Substitutions in a minibinder designed against a Mycobacteriales cupin

Target, a quercetin dioxygenase-like cupin family protein from Mycobacteriales, or possibly one domain of it: MRKRHQVLLALSAAIGLSLTPLTASATPSTGVHGEILGQVAFGGKDYVLRQITIDPGGSTGWHFHDGTLYAAVVAGTLSHYRSDCTVDGIYQTGNTLIEPSGSGNIHIGNNSQTTPMVLMVVYVNPTGSPLSEDAAPPNCQLPG

Starting minibinder, 67 residues: MFTMRLVFPRDWDLDFVLDFLRWIVEHVFPGYDADVEIEVDEDGNVVYDIDFEPRPPGSPRKFRYRR

The site lay on a largely hydrophobic surface formed by the target's β-strands. The binder's first strand ran beside target residues Leu37 to Phe42, while its first helix lay across target residues including Tyr47, Tyr70, Val74, Met120 and Val122. All structures and effects on binding were computed, so they are plausible estimates and not measurements. Each variant was made from, and compared with, the best design up to that point, called the baseline. Substitutions always refer to the binder.

F16H replaced a helix phenylalanine that rested on target Val74 and Met120. The variant was predicted to bind much more weakly. His16 kept no stable contact with the target, suggesting that the smaller, more polar imidazole was a poor match for this nonpolar patch.

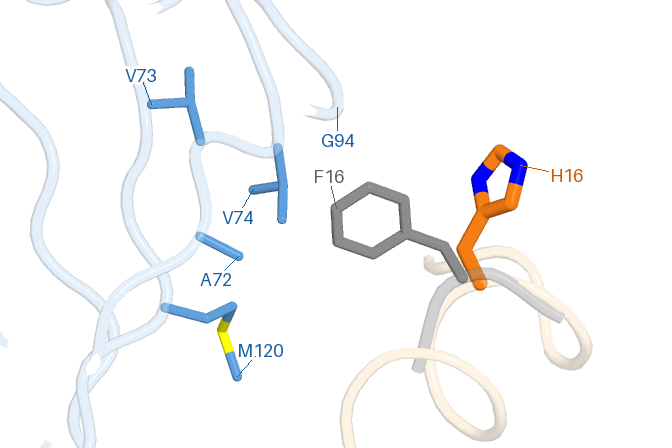
F16H near target Val74 and Met120, with the old side chain in gray, the new one in orange and target residues in blue. Throughout, dashed lines are the polar contacts of just the one model drawn; the text counts only contacts that most of the models share.

W23Y changed the helix tryptophan that lay against target Tyr70, Thr96 and Ile98. Predicted affinity was lower. Tyr23 retained the contacts with Tyr70 and Thr96 but not Ile98, probably because a single ring covers less surface than an indole. A new hydrogen bond from binder Trp12 to target Gln51 apparently did not compensate.

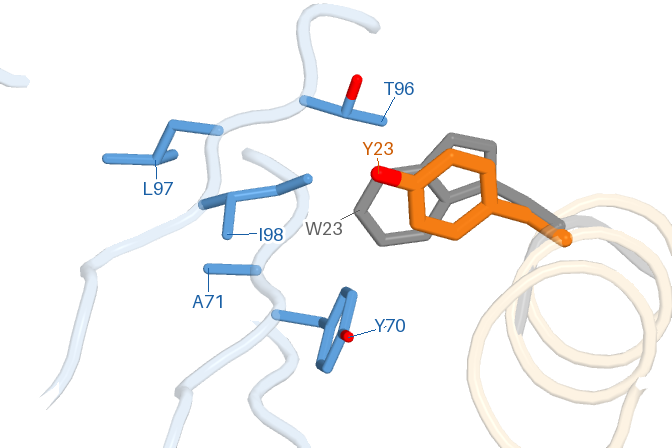
W23Y beside target Tyr70, Thr96 and Ile98.

F20L/F29L/Y32I exchanged three aromatic side chains for aliphatic ones. Binder Phe20 had sat among target Leu49, Ala71, Ala72, Met120 and Val122, while binder Phe29 and Tyr32 had touched target Tyr47 and Phe42, respectively. This variant came out far behind in the prediction and could not be placed reliably on the target. Hydrophobicity alone may have been insufficient, although the effects of the individual substitutions could not be separated.

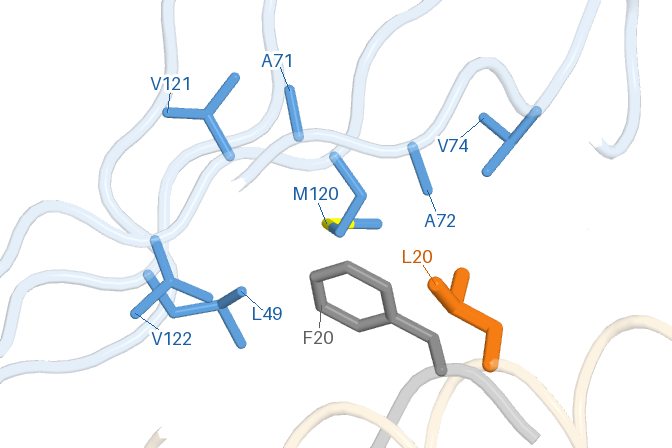
F20L, with target Leu49, Ala72, Met120 and Val122.

L6F enlarged a first-strand leucine that contacted target Gly38 and Leu49. The substitution was predicted to be deleterious. Phe6 touched the same residues, and binder Met4 gained a contact with target Tyr47, so the contacts did not explain the decline.

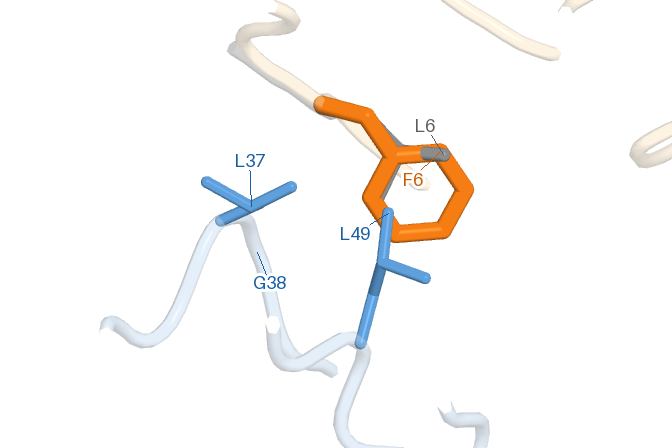
L6F beside target Leu37, Gly38 and Leu49.

F2H/R5S/F16H altered binder Phe2, which lay on target Phe42, binder Arg5, which grazed target Leu37 and Gly38, and binder Phe16, which covered target Val74 and Met120. The combination was expected to reduce affinity greatly. His2 and Ser5 kept their predecessors' contacts, but His16 again disengaged. Among other shifts, binder Trp12 left target Gln51 and binder Tyr32 left target Phe42. Given its effect alone, F16H could account for much of the loss.

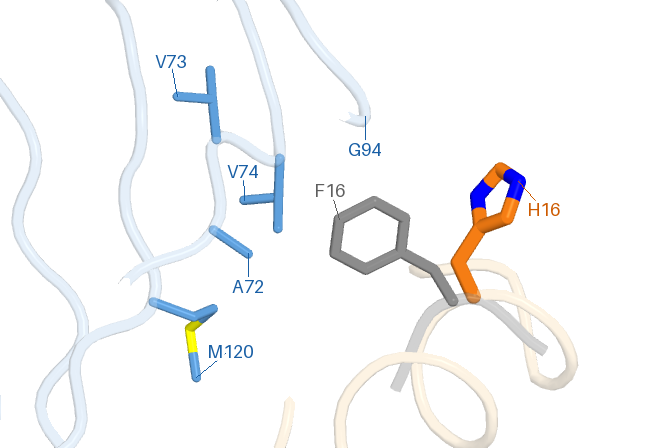
The F16H substitution of this variant, with target Ala72, Val74 and Met120.

L6N/F20M/F29M placed an amide where binder Leu6 had met target Gly38 and Leu49. It also put methionines in place of Phe20, in the target patch around Ala72 and Met120, and Phe29, on target Tyr47. Predicted affinity was far lower, and no dependable bound arrangement emerged. A polar group on a nonpolar surface and the exchange of rigid rings for flexible chains may both have contributed.

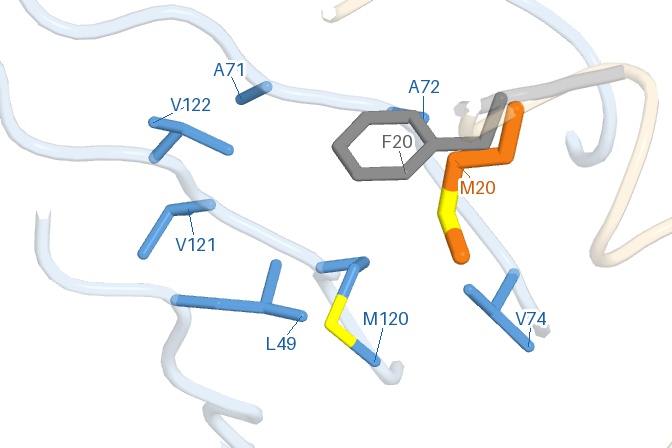
F20M, with target Leu49, Ala71, Met120 and Val122.

Y32L removed the second-strand ring that leaned on target Phe42. The variant came out behind in the prediction. Leu32 made no lasting target contact, presumably because it lacked the reach and flat face with which tyrosine met the target ring.

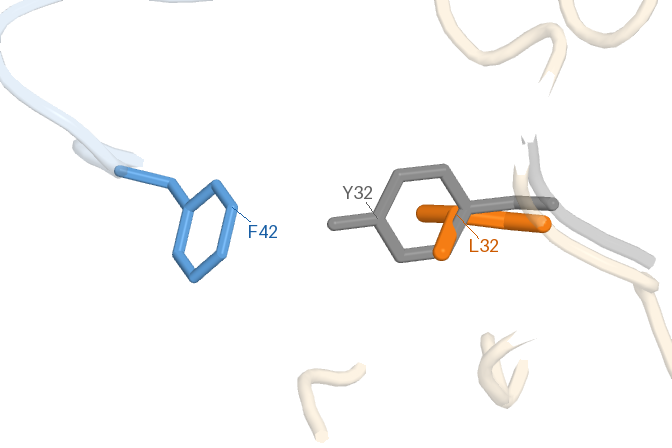
Y32L and target Phe42.

F2M/R5N/L6F was confined to the binder's first strand, where Phe2 touched target Phe42, Arg5 brushed target Leu37 and Gly38, and Leu6 met target Gly38 and Leu49. It was predicted to bind more weakly. Met2 and Phe6 retained the earlier partners, Asn5 only skimmed Gly38, and binder Tyr32 lost contact with target Phe42. The outcome resembled that of L6F alone, leaving the roles of the other substitutions unclear.

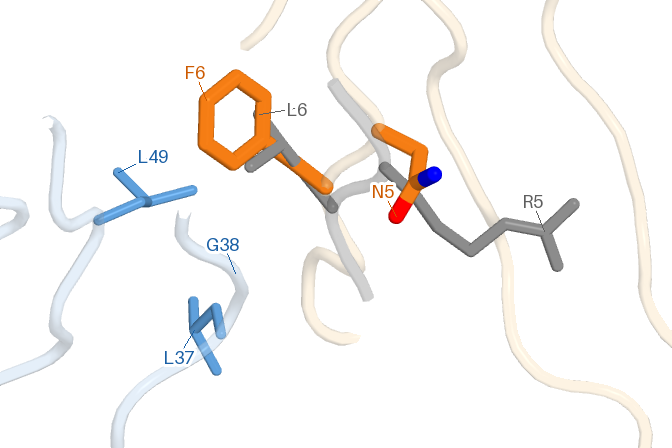
L6F and R5N alongside target Leu37, Gly38 and Leu49.

F20I introduced a β-branched side chain in place of the ring surrounded by target Leu49, Ala71, Ala72, Met120 and Val122. This was expected to reduce affinity. Ile20 reached only Met120, suggesting that it filled the space poorly. Nearby contacts also changed, with binder Trp23 trading target Ile98 for Ala71 and binder Val28 trading target Val124 for Val122.

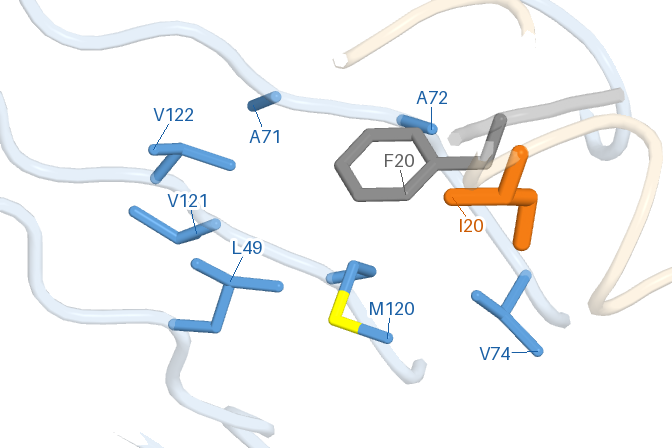
F20I among target Leu49, Ala71, Ala72, Met120 and Val122.

L6F/W12Y/F16E changed binder Leu6, on target Gly38 and Leu49, together with binder Trp12 and Phe16, which shared target Val74 and Met120. Trp12, in the loop before the helix, also reached target Gln51 and Val118. The set was predicted to be strongly deleterious, and the binder's position became uncertain. A carboxylate facing the nonpolar patch at position 16 was a plausible cause, though it was not tested alone.

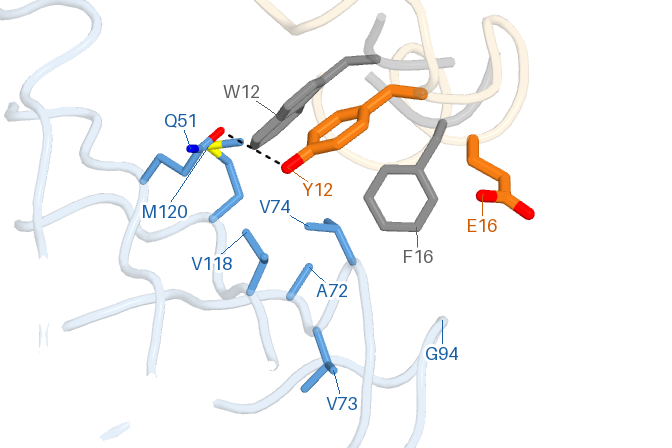
W12Y and F16E, with target Gln51, Val74, Val118 and Met120.

I24V shortened a helix side chain in contact with target Tyr70 and Val122. It was predicted to be roughly neutral, and the starting design remained the baseline. Val24 kept Val122 but lost Tyr70, while binder Met4 picked up target Tyr47. The extra carbon of isoleucine therefore seemed to contribute little.

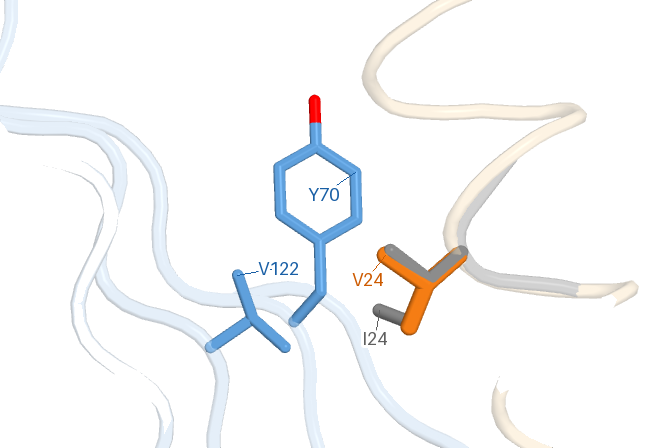
I24V next to target Tyr70 and Val122.

F20Y added a hydroxyl to the helix ring lying among target Leu49, Ala71, Ala72, Met120 and Val122. The variant was predicted to bind much more tightly and became the baseline. Tyr20 retained those contacts except Leu49, and formed hydrogen bonds with the backbone of target Tyr70, Met120 and Val122. Binder Trp12 also gained target Leu37, and binder Phe16 gained target Val73. Tyrosine probably suited this position because its ring preserved the packing while its hydroxyl reached polar main-chain groups within an otherwise hydrophobic surface.

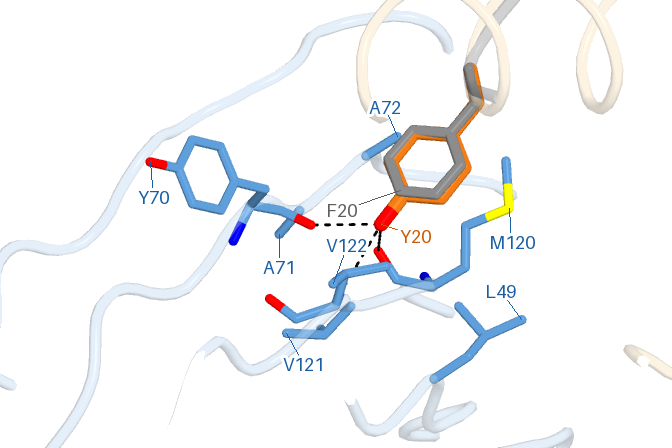
F20Y with target Tyr70, Met120 and Val122, the previous binder superimposed on the new pose.

L6V, made with Tyr20 now in place, shortened the strand residue that touched target Gly38 and Leu49. Predicted affinity was much lower. Val6 contacted target Leu37 and Leu49, and binder Trp12 and Phe16 lost their recently acquired contacts, although binder Met4 gained target Gln39 and binder Tyr20 gained target Leu49. These shifts did not clearly explain so large an effect. Taken with L6F, the result suggested that this position was sensitive to size and shape.

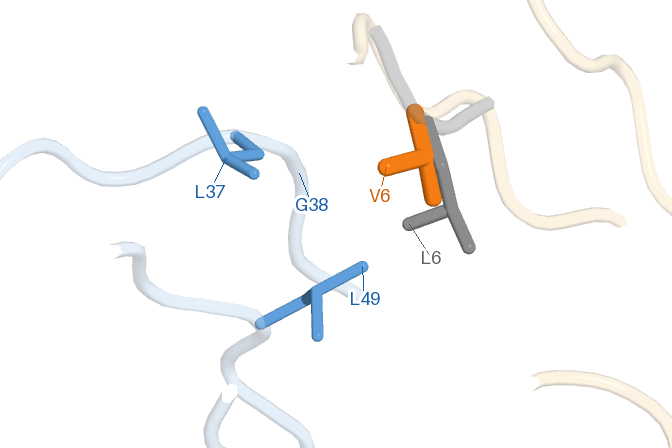
L6V beside target Leu37, Gly38 and Leu49.

W12V/Y20D/W23N replaced binder Trp12, which spread over target Leu37, Gln51, Val74, Val118 and Met120, binder Tyr20, hydrogen-bonded to the target backbone, and binder Trp23, on target Tyr70, Thr96 and Ile98. In the prediction it fell far behind the baseline, with no well-defined binding mode. Removing so much aromatic surface was probably costly, and aspartate would be both too short to mimic tyrosine and difficult to bury.

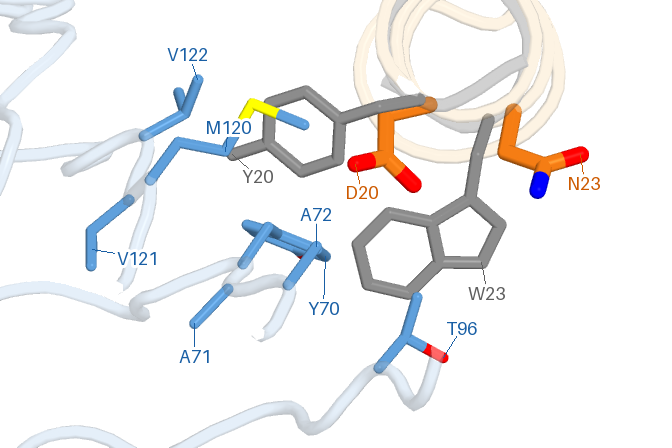
Y20D and W23N with target Tyr70, Thr96, Met120 and Val122, the variant superimposed on the earlier design's pose.

V17E introduced a charge at a helix position that only grazed target Met120. The substitution was expected to reduce affinity sharply. Glu17 had no persistent target contact, and binder Trp12, Phe16 and Tyr20 lost their packing against target Leu37, Met120 and Val122, respectively. The glutamate may have disturbed the surrounding hydrophobic cluster or the binder's own fold, which would explain how a residue with so little direct contact could matter.

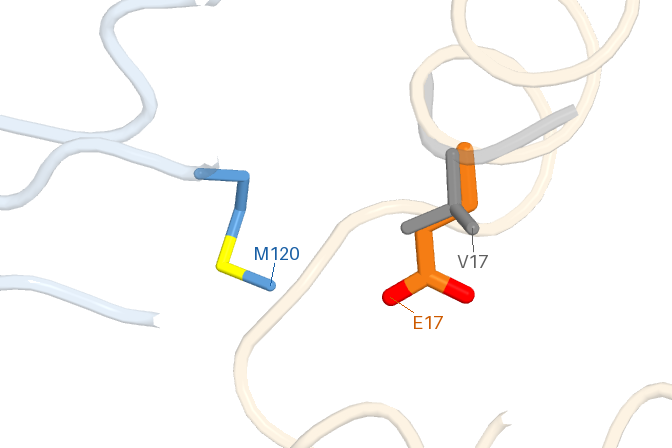
V17E and target Met120.

T3S/F16V/Y20F changed binder Thr3, in light contact with target Val40, and binder Phe16, on target Val73, Val74, Gly94 and Met120, and removed the hydrogen-bonding hydroxyl of binder Tyr20. Binding was predicted to be far weaker. Ser3 still brushed Val40, Val16 retained only Val74, and Phe20 stayed packed but lacked the backbone hydrogen bonds. Reversing F20Y probably explained much of the loss, and reduced coverage at position 16 may have added to it.

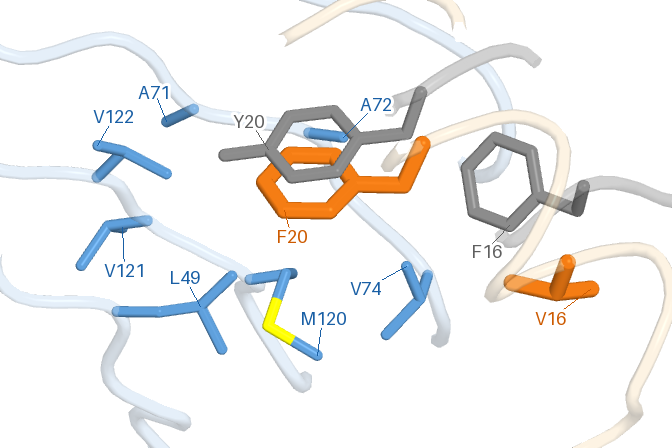
Y20F and F16V among target Leu49, Ala72, Val74, Met120 and Val122.

V7N/V28M/Y32L altered binder Val7, whose backbone hydrogen-bonded to that of target Leu37, binder Val28, on target Tyr47, Tyr70 and Val124, and binder Tyr32, on target Phe42. The combination was predicted to be highly deleterious. Asn7 lost the hydrogen bond and Leu32 again left Phe42, whereas Met28 kept valine's partners and added target Val122. Asparagine favors β-structure less than valine and may have loosened the strand pairing, adding to the cost already seen for Y32L.

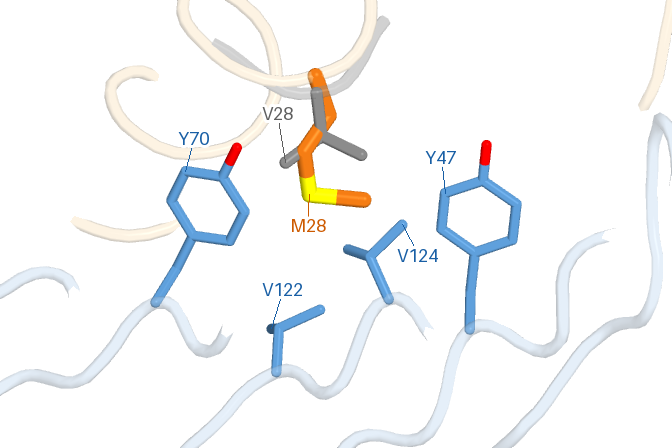
V28M with target Tyr47, Tyr70, Val122 and Val124.

F8V/W12I/D51I replaced binder Phe8, on target Leu37 and Leu49, binder Trp12, on target Leu37, Gln51, Val74, Val118 and Met120, and binder Asp51, a third-strand residue without stable target contact. The variant came out ahead in the prediction and became the baseline. Val8 retained only Leu37, Ile12 retained only Val74, and Ile51 remained off the interface. Binder Met4 gained target Gln39 and binder Val17 settled against target Met120, while binder Phe16 lost target Gly94. The contacts did not readily explain the improvement. Smaller side chains might have let the binder seat better, or isoleucine might have stabilized the third strand, but no substitution could be credited individually.

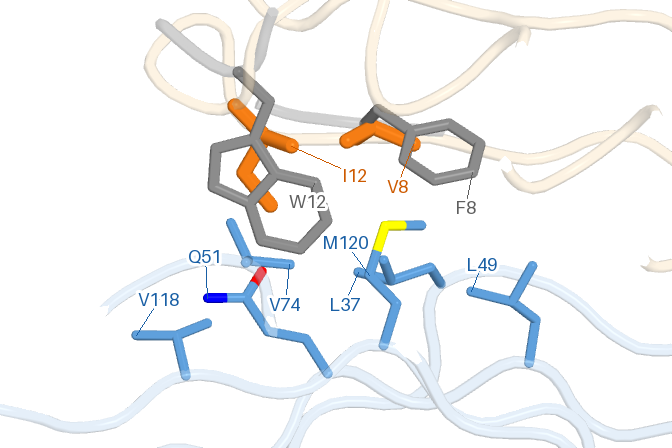
W12I and F8V with target Leu37, Leu49, Gln51, Val74 and Met120.

The best design overall carried F8V/W12I/F20Y/D51I and was predicted to bind much more tightly than the starting design, with a confidently modelled interface. Its sequence was: MFTMRLVVPRDIDLDFVLDYLRWIVEHVFPGYDADVEIEVDEDGNVVYDIIFEPRPPGSPRKFRYRR

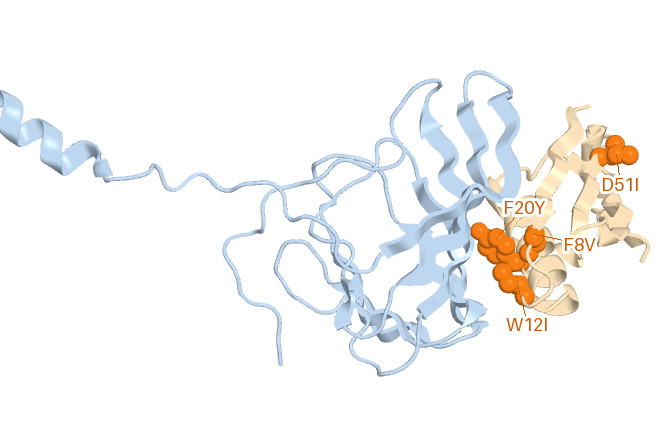
The final complex, with the target in pale blue, the binder in pale orange and the side chains that differ from the start as orange spheres.

Overall, the predictions favored a binder that covered the target's hydrophobic strands while also hydrogen-bonding to their backbone. The clearest preference was for tyrosine at binder position 20, packed against target Ala71, Ala72, Met120 and Val122 and bonded to the main chain of target Tyr70, Met120 and Val122. Large aromatic side chains were favored around it, namely binder Phe16 on target Val74 and Met120 and binder Trp23 on target Tyr70, Thr96 and Ile98, as was binder Tyr32 on target Phe42. Valine was preferred to glutamate at position 17, and position 24 accepted isoleucine or valine.

In the binder's first strand, the predictions favored leucine at position 6 over either phenylalanine or valine, and the best design preserved the backbone pairing of Val7 with target Leu37. Binder Phe2, Met4, His27, Val28 and Phe29 also contacted the target, but their individual requirements were not established. Positions 8 and 12 did not need aromatic rings, at least when changed together and alongside D51I. The changes to avoid, by these predictions, were polar or charged residues at positions 16 and 17, smaller replacements for the rings at positions 20, 23 and 32, and loss of the Tyr20 hydroxyl.